Engineering a nanobody against an archaeal alpha/beta hydrolase

The target, an alpha/beta superfamily hydrolase from Natrarchaeobaculum sulfurireducens, possibly one domain of it: MGYFGSSTGAAAALRAATHLQDDVAAVVSRGGRVDLASEVLEDVRAKTLFVVGGADSQVLALNREAAMRLSCEHDVHVVKDAGHRFEGPGELEEVADVATTWFAEAMT

The starting binder, a 115-residue nanobody: QVQLVESGGGLVQAGGSLRLSCAASGFTVSIYDMAWYRQAPGKEREWVAAILFDSGSTKYADSVKGRFTISRDNAKNTVYLQMNSLKPEDTAVYYCYVVLYRSYWGQGTQVTVSA

Modelled complex:
Amino acid sequence: MGYFGSSTGAAAALRAATHLQDDVAAVVSRGGRVDLASEVLEDVRAKTLFVVGGADSQVLALNREAAMRLSCEHDVHVVKDAGHRFEGPGELEEVADVATTWFAEAMT
Amino acid sequence: QVQLVESGGGLVQAGGSLRLSCAASGFTVSIYDMAWYRQAPGKEREWVAAILFDSGSTKYADSVKGRFTISRDNAKNTVYLQMNSLKPEDTAVYYCYVVLYRSYWGQGTQVTVSA
Repeated sequence: MGYFGSSTGAAAALRAATHLQDDVAAVVSRGGRVDLASEVLEDVRAKTLFVVGGADSQVLALNREAAMRLSCEHDVHVVKDAGHRFEGPGELEEVADVATTWFAEAMT
Repeated sequence: QVQLVESGGGLVQAGGSLRLSCAASGFTVSIYDMAWYRQAPGKEREWVAAILFDSGSTKYADSVKGRFTISRDNAKNTVYLQMNSLKPEDTAVYYCYVVLYRSYWGQGTQVTVSA
């Protein structure tokens, strides 16, 4: 099973992943307020990807900071010049591509 | 190209000290958050310490708090981990970590603490 969350939903996905004992293999956050789950980051075991816009400077800083606390296998993917909503050409496609790759690798 | 090179590991007796260095190239350490992680044989990698760029504040895992200090030297583009009062359970490969447009890890440096 994999979770995908955006904004505050990313924090909910991370919290839910720590409560489910058996089967969340991966979490992907898109432009996520992952800082709102800061107290559980070290407990996340699911393979976790943070996707964040390069022009979304406050959220980017929060995602970089949160990544410093994850103990699970994780990565961050910055979508160049993207804002919070990923409304530029090709930006949502890039999010979808990295998310599907992450889920596929985590479930093998 | 972005590169992180850890050094300063070795064999030390319990109670001893080591200072690890993470020399960075391809980016400027002063404008990014950076962290140390470690991985003991047969265990999951675990977070150890972080230094935040904008506040300069430092954070530590409970297991190392009071014994380890993360710092940086911006002129040398280098991050340090001063490890004091070392214990056998600190034995691990220590990795430097940064997020730029993606995660980057160093190759690691071995720390072995004998009883």

The target's site comprised helical residues Glu42, Arg64, Glu65 and Ala67 to Arg69, loop residues Leu70 and Ser71, and a strand from His74 to Val78. The nanobody met it with its framework and three complementarity-determining regions (CDRs). Numbering is sequential along each chain rather than by an antibody scheme.

Every structure and outcome here came from computational prediction, not laboratory measurement. Each variant carried swaps in the binder and was made from, and compared with, the best design so far, called the incumbent.

1. The swap p.Leu100Asn altered a CDR3 leucine whose backbone hydrogen-bonded to target Arg64. So edited, the binder was predicted to bind far less strongly, and no reliable complex emerged. Asparagine retains the same backbone groups, so the leucine side chain may have mattered indirectly, by supporting the loop.

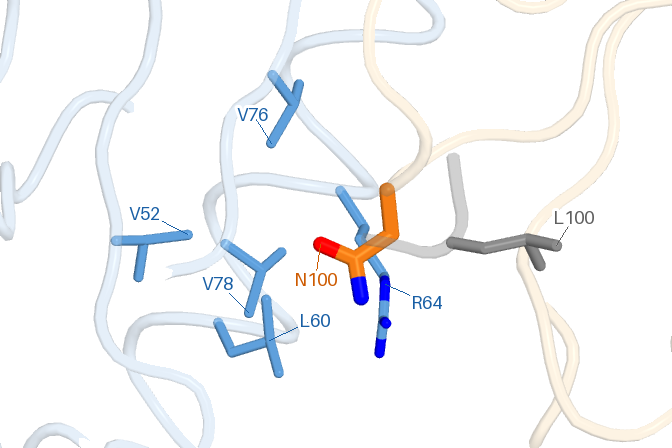
The p.Leu100Asn swap on the incumbent's pose near target Arg64, Val76 and Val78, with the old side chain gray, the new one orange and target residues blue. In every panel, a dashed line is a polar contact in that particular model; the text follows the consensus of the predictions, so the two can differ.

2. This variant combined p.Leu52Ile, p.Tyr97Ala and p.Arg102His. In CDR2, Leu52 had rested against target Glu65. In CDR3, Tyr97 had packed against target Ala67, Met68 and His74 and hydrogen-bonded to the histidine, while Arg102 had grazed target Asp75 and Val76. Predicted affinity fell sharply, and the binder could not be placed with confidence. Removing the well-connected tyrosine ring was the likeliest cause, though it was not isolated.

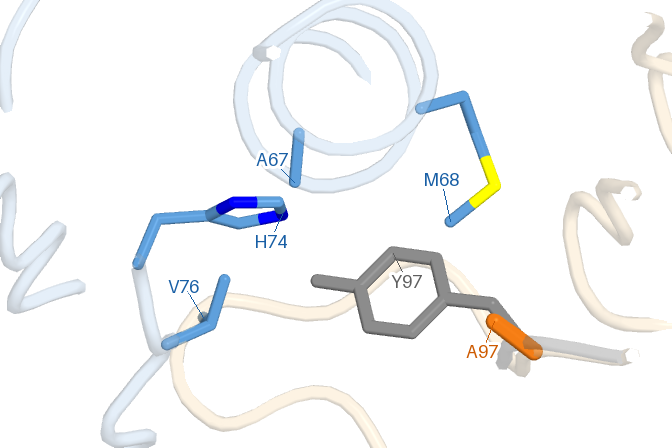
The p.Tyr97Ala swap on the incumbent's pose, with target Ala67, Met68, His74 and Val76.

3. The swap p.Leu100Gly removed the side chain from the leucine whose backbone bonded to target Arg64. The modelled binder engaged the target much less tightly than the incumbent, with no dependable pose. Together with the asparagine result, this suggested that CDR3 needed hydrophobic bulk here to hold its shape.

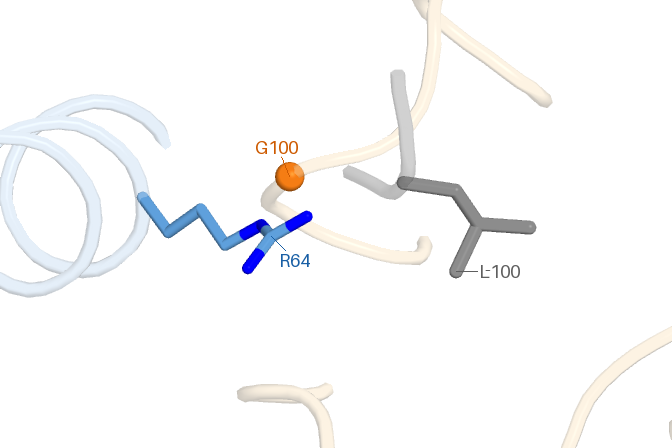
The p.Leu100Gly swap on the incumbent's pose, with target Arg64.

4. Here p.Leu52His accompanied p.Tyr101Trp and p.Ser103Leu. Leu52 had touched target Glu65, and CDR3 Tyr101 had packed against target Val78 and paired with it backbone to backbone. Ser103, also in CDR3, had lain against target Asp75, hydrogen-bonding to it through both backbone and side chain, and to the backbone of target Val76. With these swaps, binding was expected to be far weaker, and the pose was uncertain. Leucine lacks serine's hydroxyl, a plausible cost, but either other swap could have contributed.

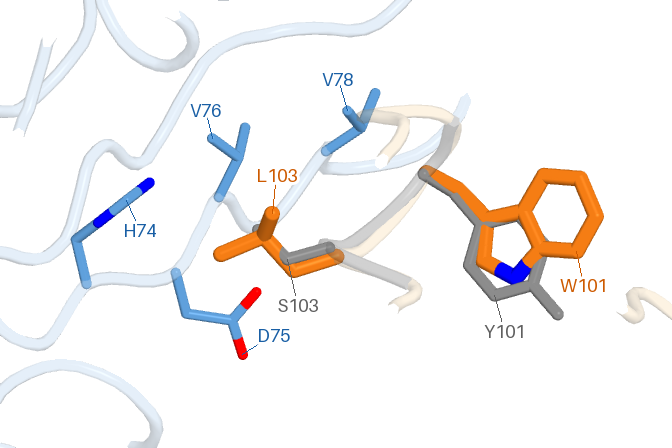
The p.Ser103Leu and p.Tyr101Trp swaps on the incumbent's pose, with target His74 to Val76 and Val78.

5. The swap p.Tyr101Asp replaced the tyrosine that packed against target Val78 and shared a backbone hydrogen bond with it. Predicted affinity went up, and this variant became the incumbent. Asp101 kept the bond without the packing, so the ring appeared dispensable. The contacts did not explain the gain itself.

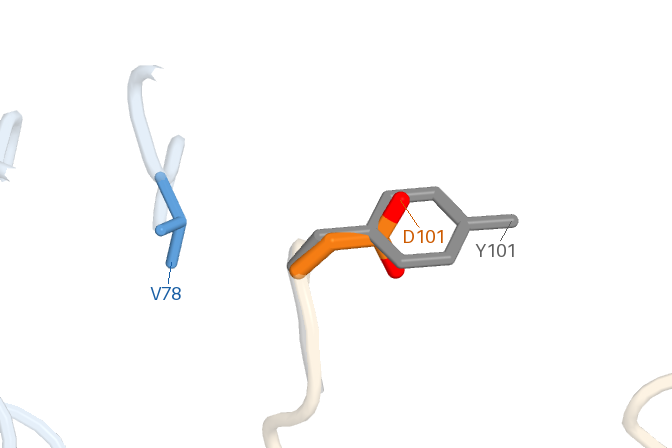
The p.Tyr101Asp swap beside target Val78.

6. The swap p.Ser103Arg changed the serine that hydrogen-bonded to target Asp75 and Val76. The binder bearing it was predicted to hold the target far less tightly than the incumbent, and had no well-defined pose. Arginine can pair with aspartate, but its length probably suited this close approach poorly.

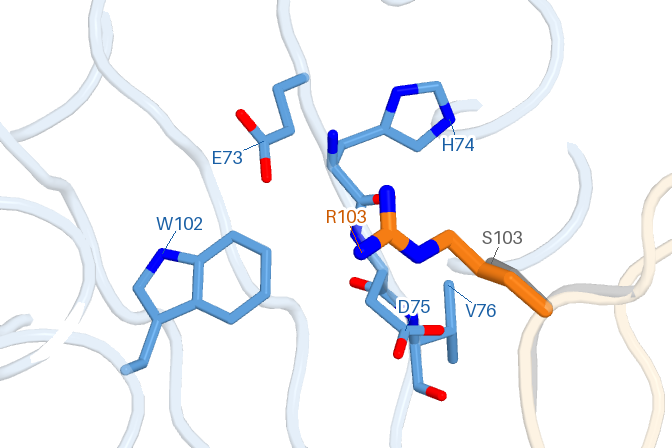
The p.Ser103Arg swap on the incumbent's pose, with target Glu73 to Val76 and Trp102.

7. The swap p.Met34Ser shortened a CDR1 residue that only brushed target Met68. The edited binder was predicted to bind about as strongly, and the incumbent stayed. Ser34 made equally marginal contact, suggesting that this side chain contributed little to recognition.

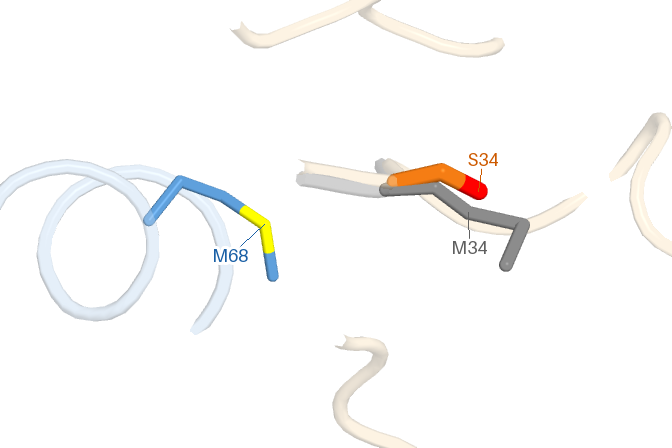
The p.Met34Ser swap near target Met68.

8. Three CDR3 swaps came together: p.Tyr97Gly, p.Val98Ile and p.Asp101Leu. Tyr97 had contacted target Ala67, Met68 and His74, Val98 had grazed Met68, and Asp101 had paired with the target's Val78 backbone. Computed affinity dropped steeply, and no credible complex formed. Glycine would forfeit the tyrosine's packing and hydrogen bond, although the neighboring swaps may have shared responsibility.

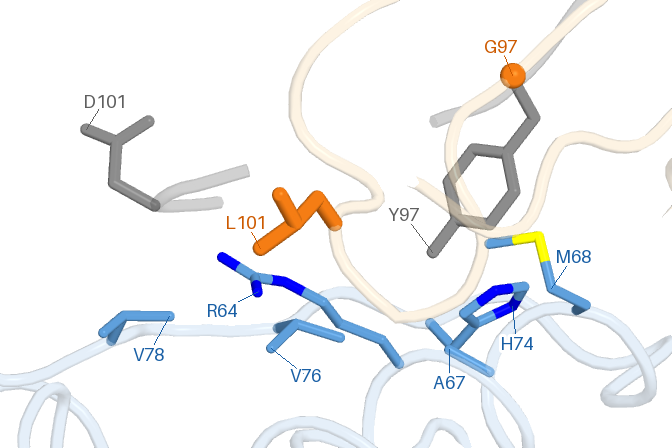
The p.Asp101Leu and p.Tyr97Gly swaps on the incumbent's pose, with target Ala67, Met68, His74 and Val78.

9. This variant paired p.Asp33Pro with p.Leu100Ile. In CDR1, Asp33 had packed against target Met68 with its negative charge near target Glu65; Leu100 had bonded to target Arg64 through its backbone. The modelled binder engaged the target more tightly than the incumbent and replaced it. Pro33 packed against Arg64, Glu65 and Met68, while Ile100 preserved the backbone bond and hydrophobic bulk. Relief of charge repulsion and broader packing probably helped, though neither swap was tested alone.

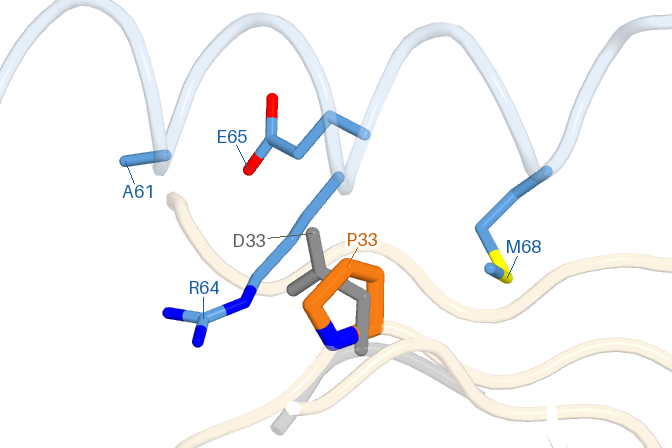
The p.Asp33Pro swap among target Ala61, Arg64, Glu65 and Met68.

10. The swaps were p.Tyr32Phe, p.Val99Met and p.Asp101Ser. CDR1 Tyr32 had leaned on target Arg64. CDR3 Val99 had packed against target Arg64, Met68 and Val76, its backbone bonding to Arg64, and Asp101 had paired with target Val78. So altered, the binder was expected to bind much less strongly, and its placement was unreliable. Methionine may have overfilled the valine's space, but the three effects were inseparable.

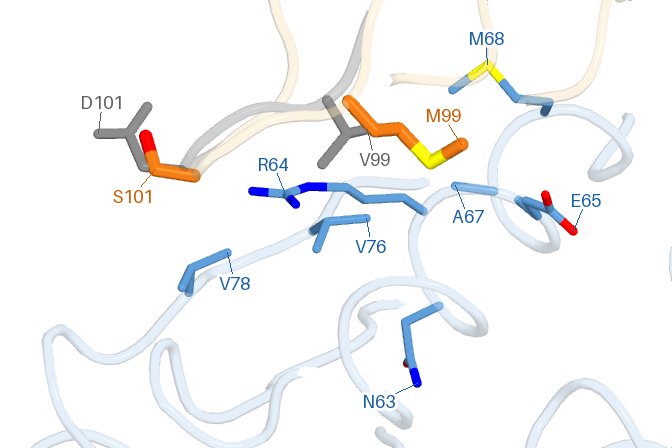
The p.Val99Met and p.Asp101Ser swaps on the incumbent's pose, with target Arg64, Met68, Val76 and Val78.

11. This variant carried p.Ala35Asn, p.Lys59Pro and p.Val98Glu. CDR1 Ala35 had packed against target Met68, which Val98 only skimmed, and CDR2 Lys59 had made no consistent contact. Predicted affinity went far down, with no trustworthy pose. Polar groups near the methionine could have been costly, as could a proline distorting the binder's backbone.

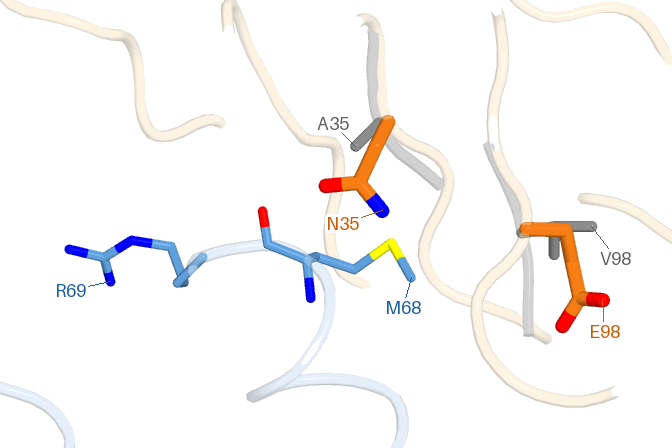
The p.Ala35Asn and p.Val98Glu swaps on the incumbent's pose, with target Met68 and Arg69.

12. The swap p.Ser103Tyr exchanged the serine bonded to target Asp75 and Val76 for an aromatic residue. In the prediction, this binder engaged the target much less tightly than the incumbent. Tyr103 packed against target His74 and Asp75 and kept the backbone bond to Asp75, but the serine's other hydrogen bonds vanished, and framework Tyr37 lost its packing against His74. A hydroxyl on a long ring apparently could not replace one close to the backbone.

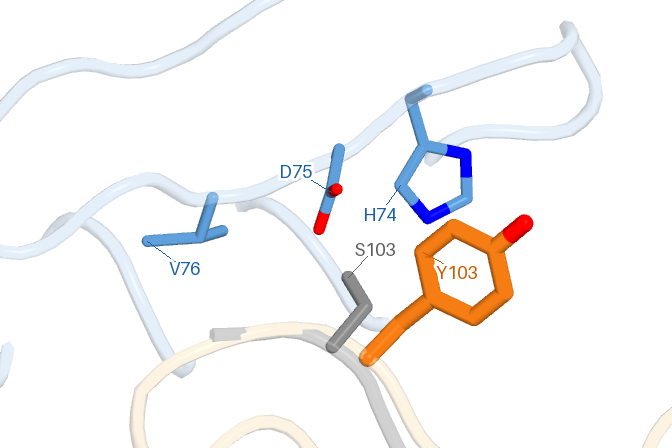
The p.Ser103Tyr swap beside target His74, Asp75 and Val76.

13. The swap p.Asp54Gly changed a CDR2 residue whose backbone hydrogen-bonded to target Glu65. With it, predicted binding was roughly as strong, and the incumbent was retained. Gly54 made no steady contact, so either the bond was worth little or removing an acid near Glu65 offset its loss.

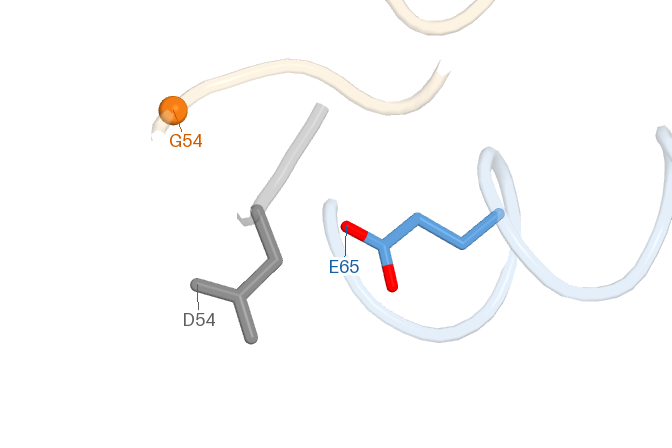
The p.Asp54Gly swap near target Glu65.

14. This variant joined p.Leu52Ser, p.Phe53Val and p.Val98Thr. By this stage Leu52 only grazed target Glu65 and Met68. CDR2 Phe53 packed against Glu65 and bonded to it through its backbone, and Val98 brushed Met68. Predicted affinity rose, making this the incumbent. Ser52 gained a hydrogen bond to Glu65, Val53 kept the backbone bond without the packing, and Thr98 remained peripheral. A small hydrogen-bond donor plausibly suited the glutamate better than leucine, though serine could not be credited alone.

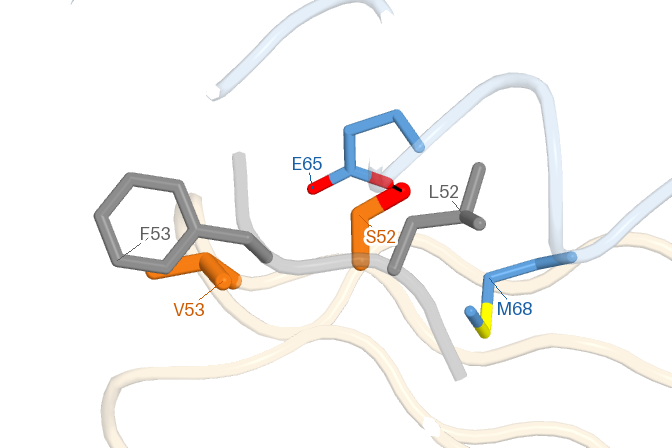
The p.Phe53Val and p.Leu52Ser swaps near target Glu65 and Met68.

15. The swaps p.Ala35Val and p.Tyr97Leu changed two residues that packed against target Met68; Tyr97 also contacted target Ala67 and hydrogen-bonded to target His74. The resulting binder was modelled as engaging far less tightly than the incumbent. Val35 still packed against Met68, but Leu97 merely grazed His74, and binder Val53 lost its bond to target Glu65. Hydrophobicity alone seemed insufficient to replace the tyrosine, although the larger valine may also have shifted the binder.

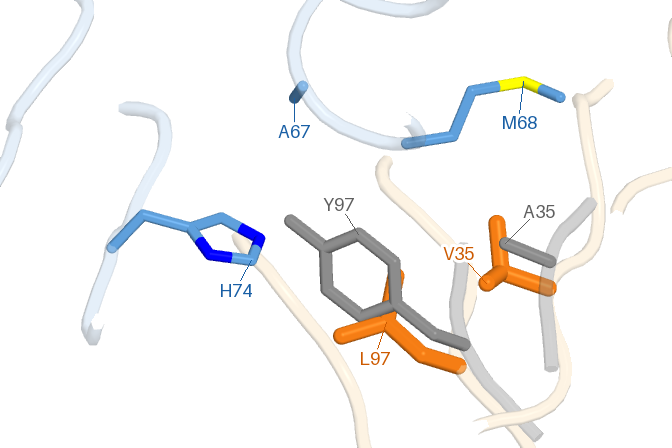
The p.Tyr97Leu and p.Ala35Val swaps with target Ala67, Met68 and His74.

16. This variant combined p.Ser52Phe and p.Tyr97Asp. Ser52 had hydrogen-bonded to target Glu65, and Tyr97 had contacted target Ala67, Met68 and His74. Thus edited, the binder was predicted to bind far more weakly, without a convincing pose. Either swap could explain this: phenylalanine lacks the hydroxyl, and aspartate would put a charge against a largely nonpolar patch.

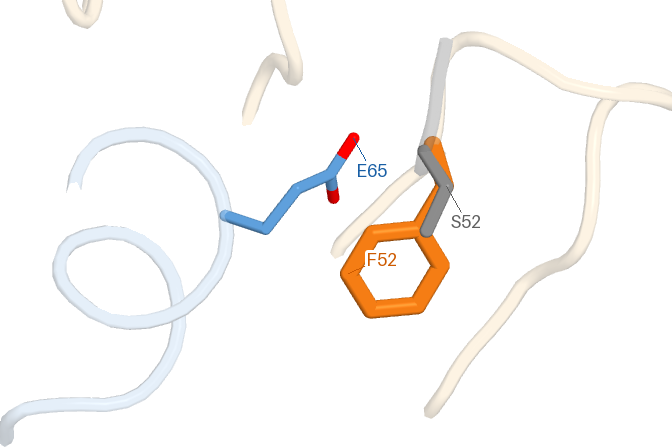
The p.Ser52Phe swap on the incumbent's pose, with target Glu65.

17. Here p.Tyr32Gly accompanied p.Ser103Leu. Tyr32 had packed against target Arg64, and Ser103 had bonded to target Asp75 through backbone and side chain. Computed affinity declined greatly. Gly32 made no lasting contact, and Leu103 packed against target His74 and Asp75 but kept only the backbone bond. Binder Tyr97 gained a bond to the target's Ala67 backbone, yet binder Tyr37 lost packing against target Leu70 and His74, as did binder Lys59 against target Arg69. The echo of variant 12 suggested that bulk at 103 disturbed Tyr37, though losing Tyr32 may have added to the cost.

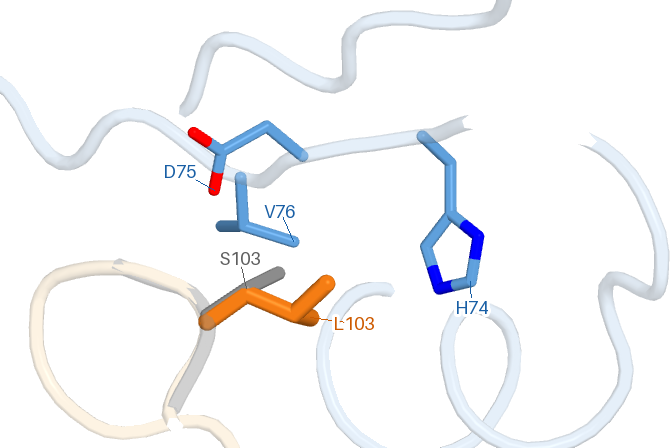
The p.Ser103Leu swap beside target His74, Asp75 and Val76.

The best design was variant 14, carrying p.Asp33Pro, p.Leu52Ser, p.Phe53Val, p.Val98Thr, p.Leu100Ile and p.Tyr101Asp. It had a confidently modelled interface and was predicted to bind far more strongly than the starting nanobody.

Its sequence: QVQLVESGGGLVQAGGSLRLSCAASGFTVSIYPMAWYRQAPGKEREWVAAISVDSGSTKYADSVKGRFTISRDNAKNTVYLQMNSLKPEDTAVYYCYTVIDRSYWGQGTQVTVSA

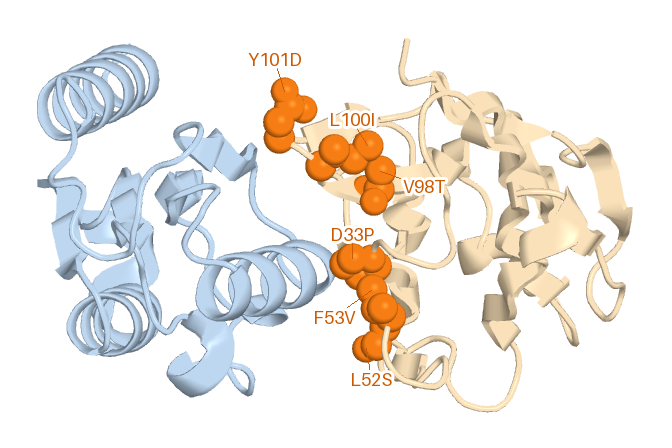
The final complex, with the target pale blue, the binder pale orange and side chains differing from the start as orange spheres.

The predictions favored a binder that surrounded target Met68 with compact Pro33, Ala35 and Val99 and with aromatic Tyr97, which also hydrogen-bonded to target His74. Every variant lacking that tyrosine fared far worse, although each carried other swaps. Framework Tyr37 and Trp47, never varied, bonded to the target backbone around Met68, and binder Tyr32 packed against target Arg64.

Near target Glu65, the favored arrangement was an uncharged binder residue at 33, a small hydroxyl at 52 and a backbone bond from 53. In CDR3, backbone bonds linked positions 99 and 100 to target Arg64, and 101 to target Val78. A branched hydrophobe suited 100, aspartate outperformed tyrosine at 101, and serine suited 103, facing target Asp75. Positions 34 and 54 tolerated the swaps tried. The predictions argued most clearly against asparagine or glycine at 100 and large side chains at 103, and more tentatively against replacing Tyr97 or placing an acid at 33.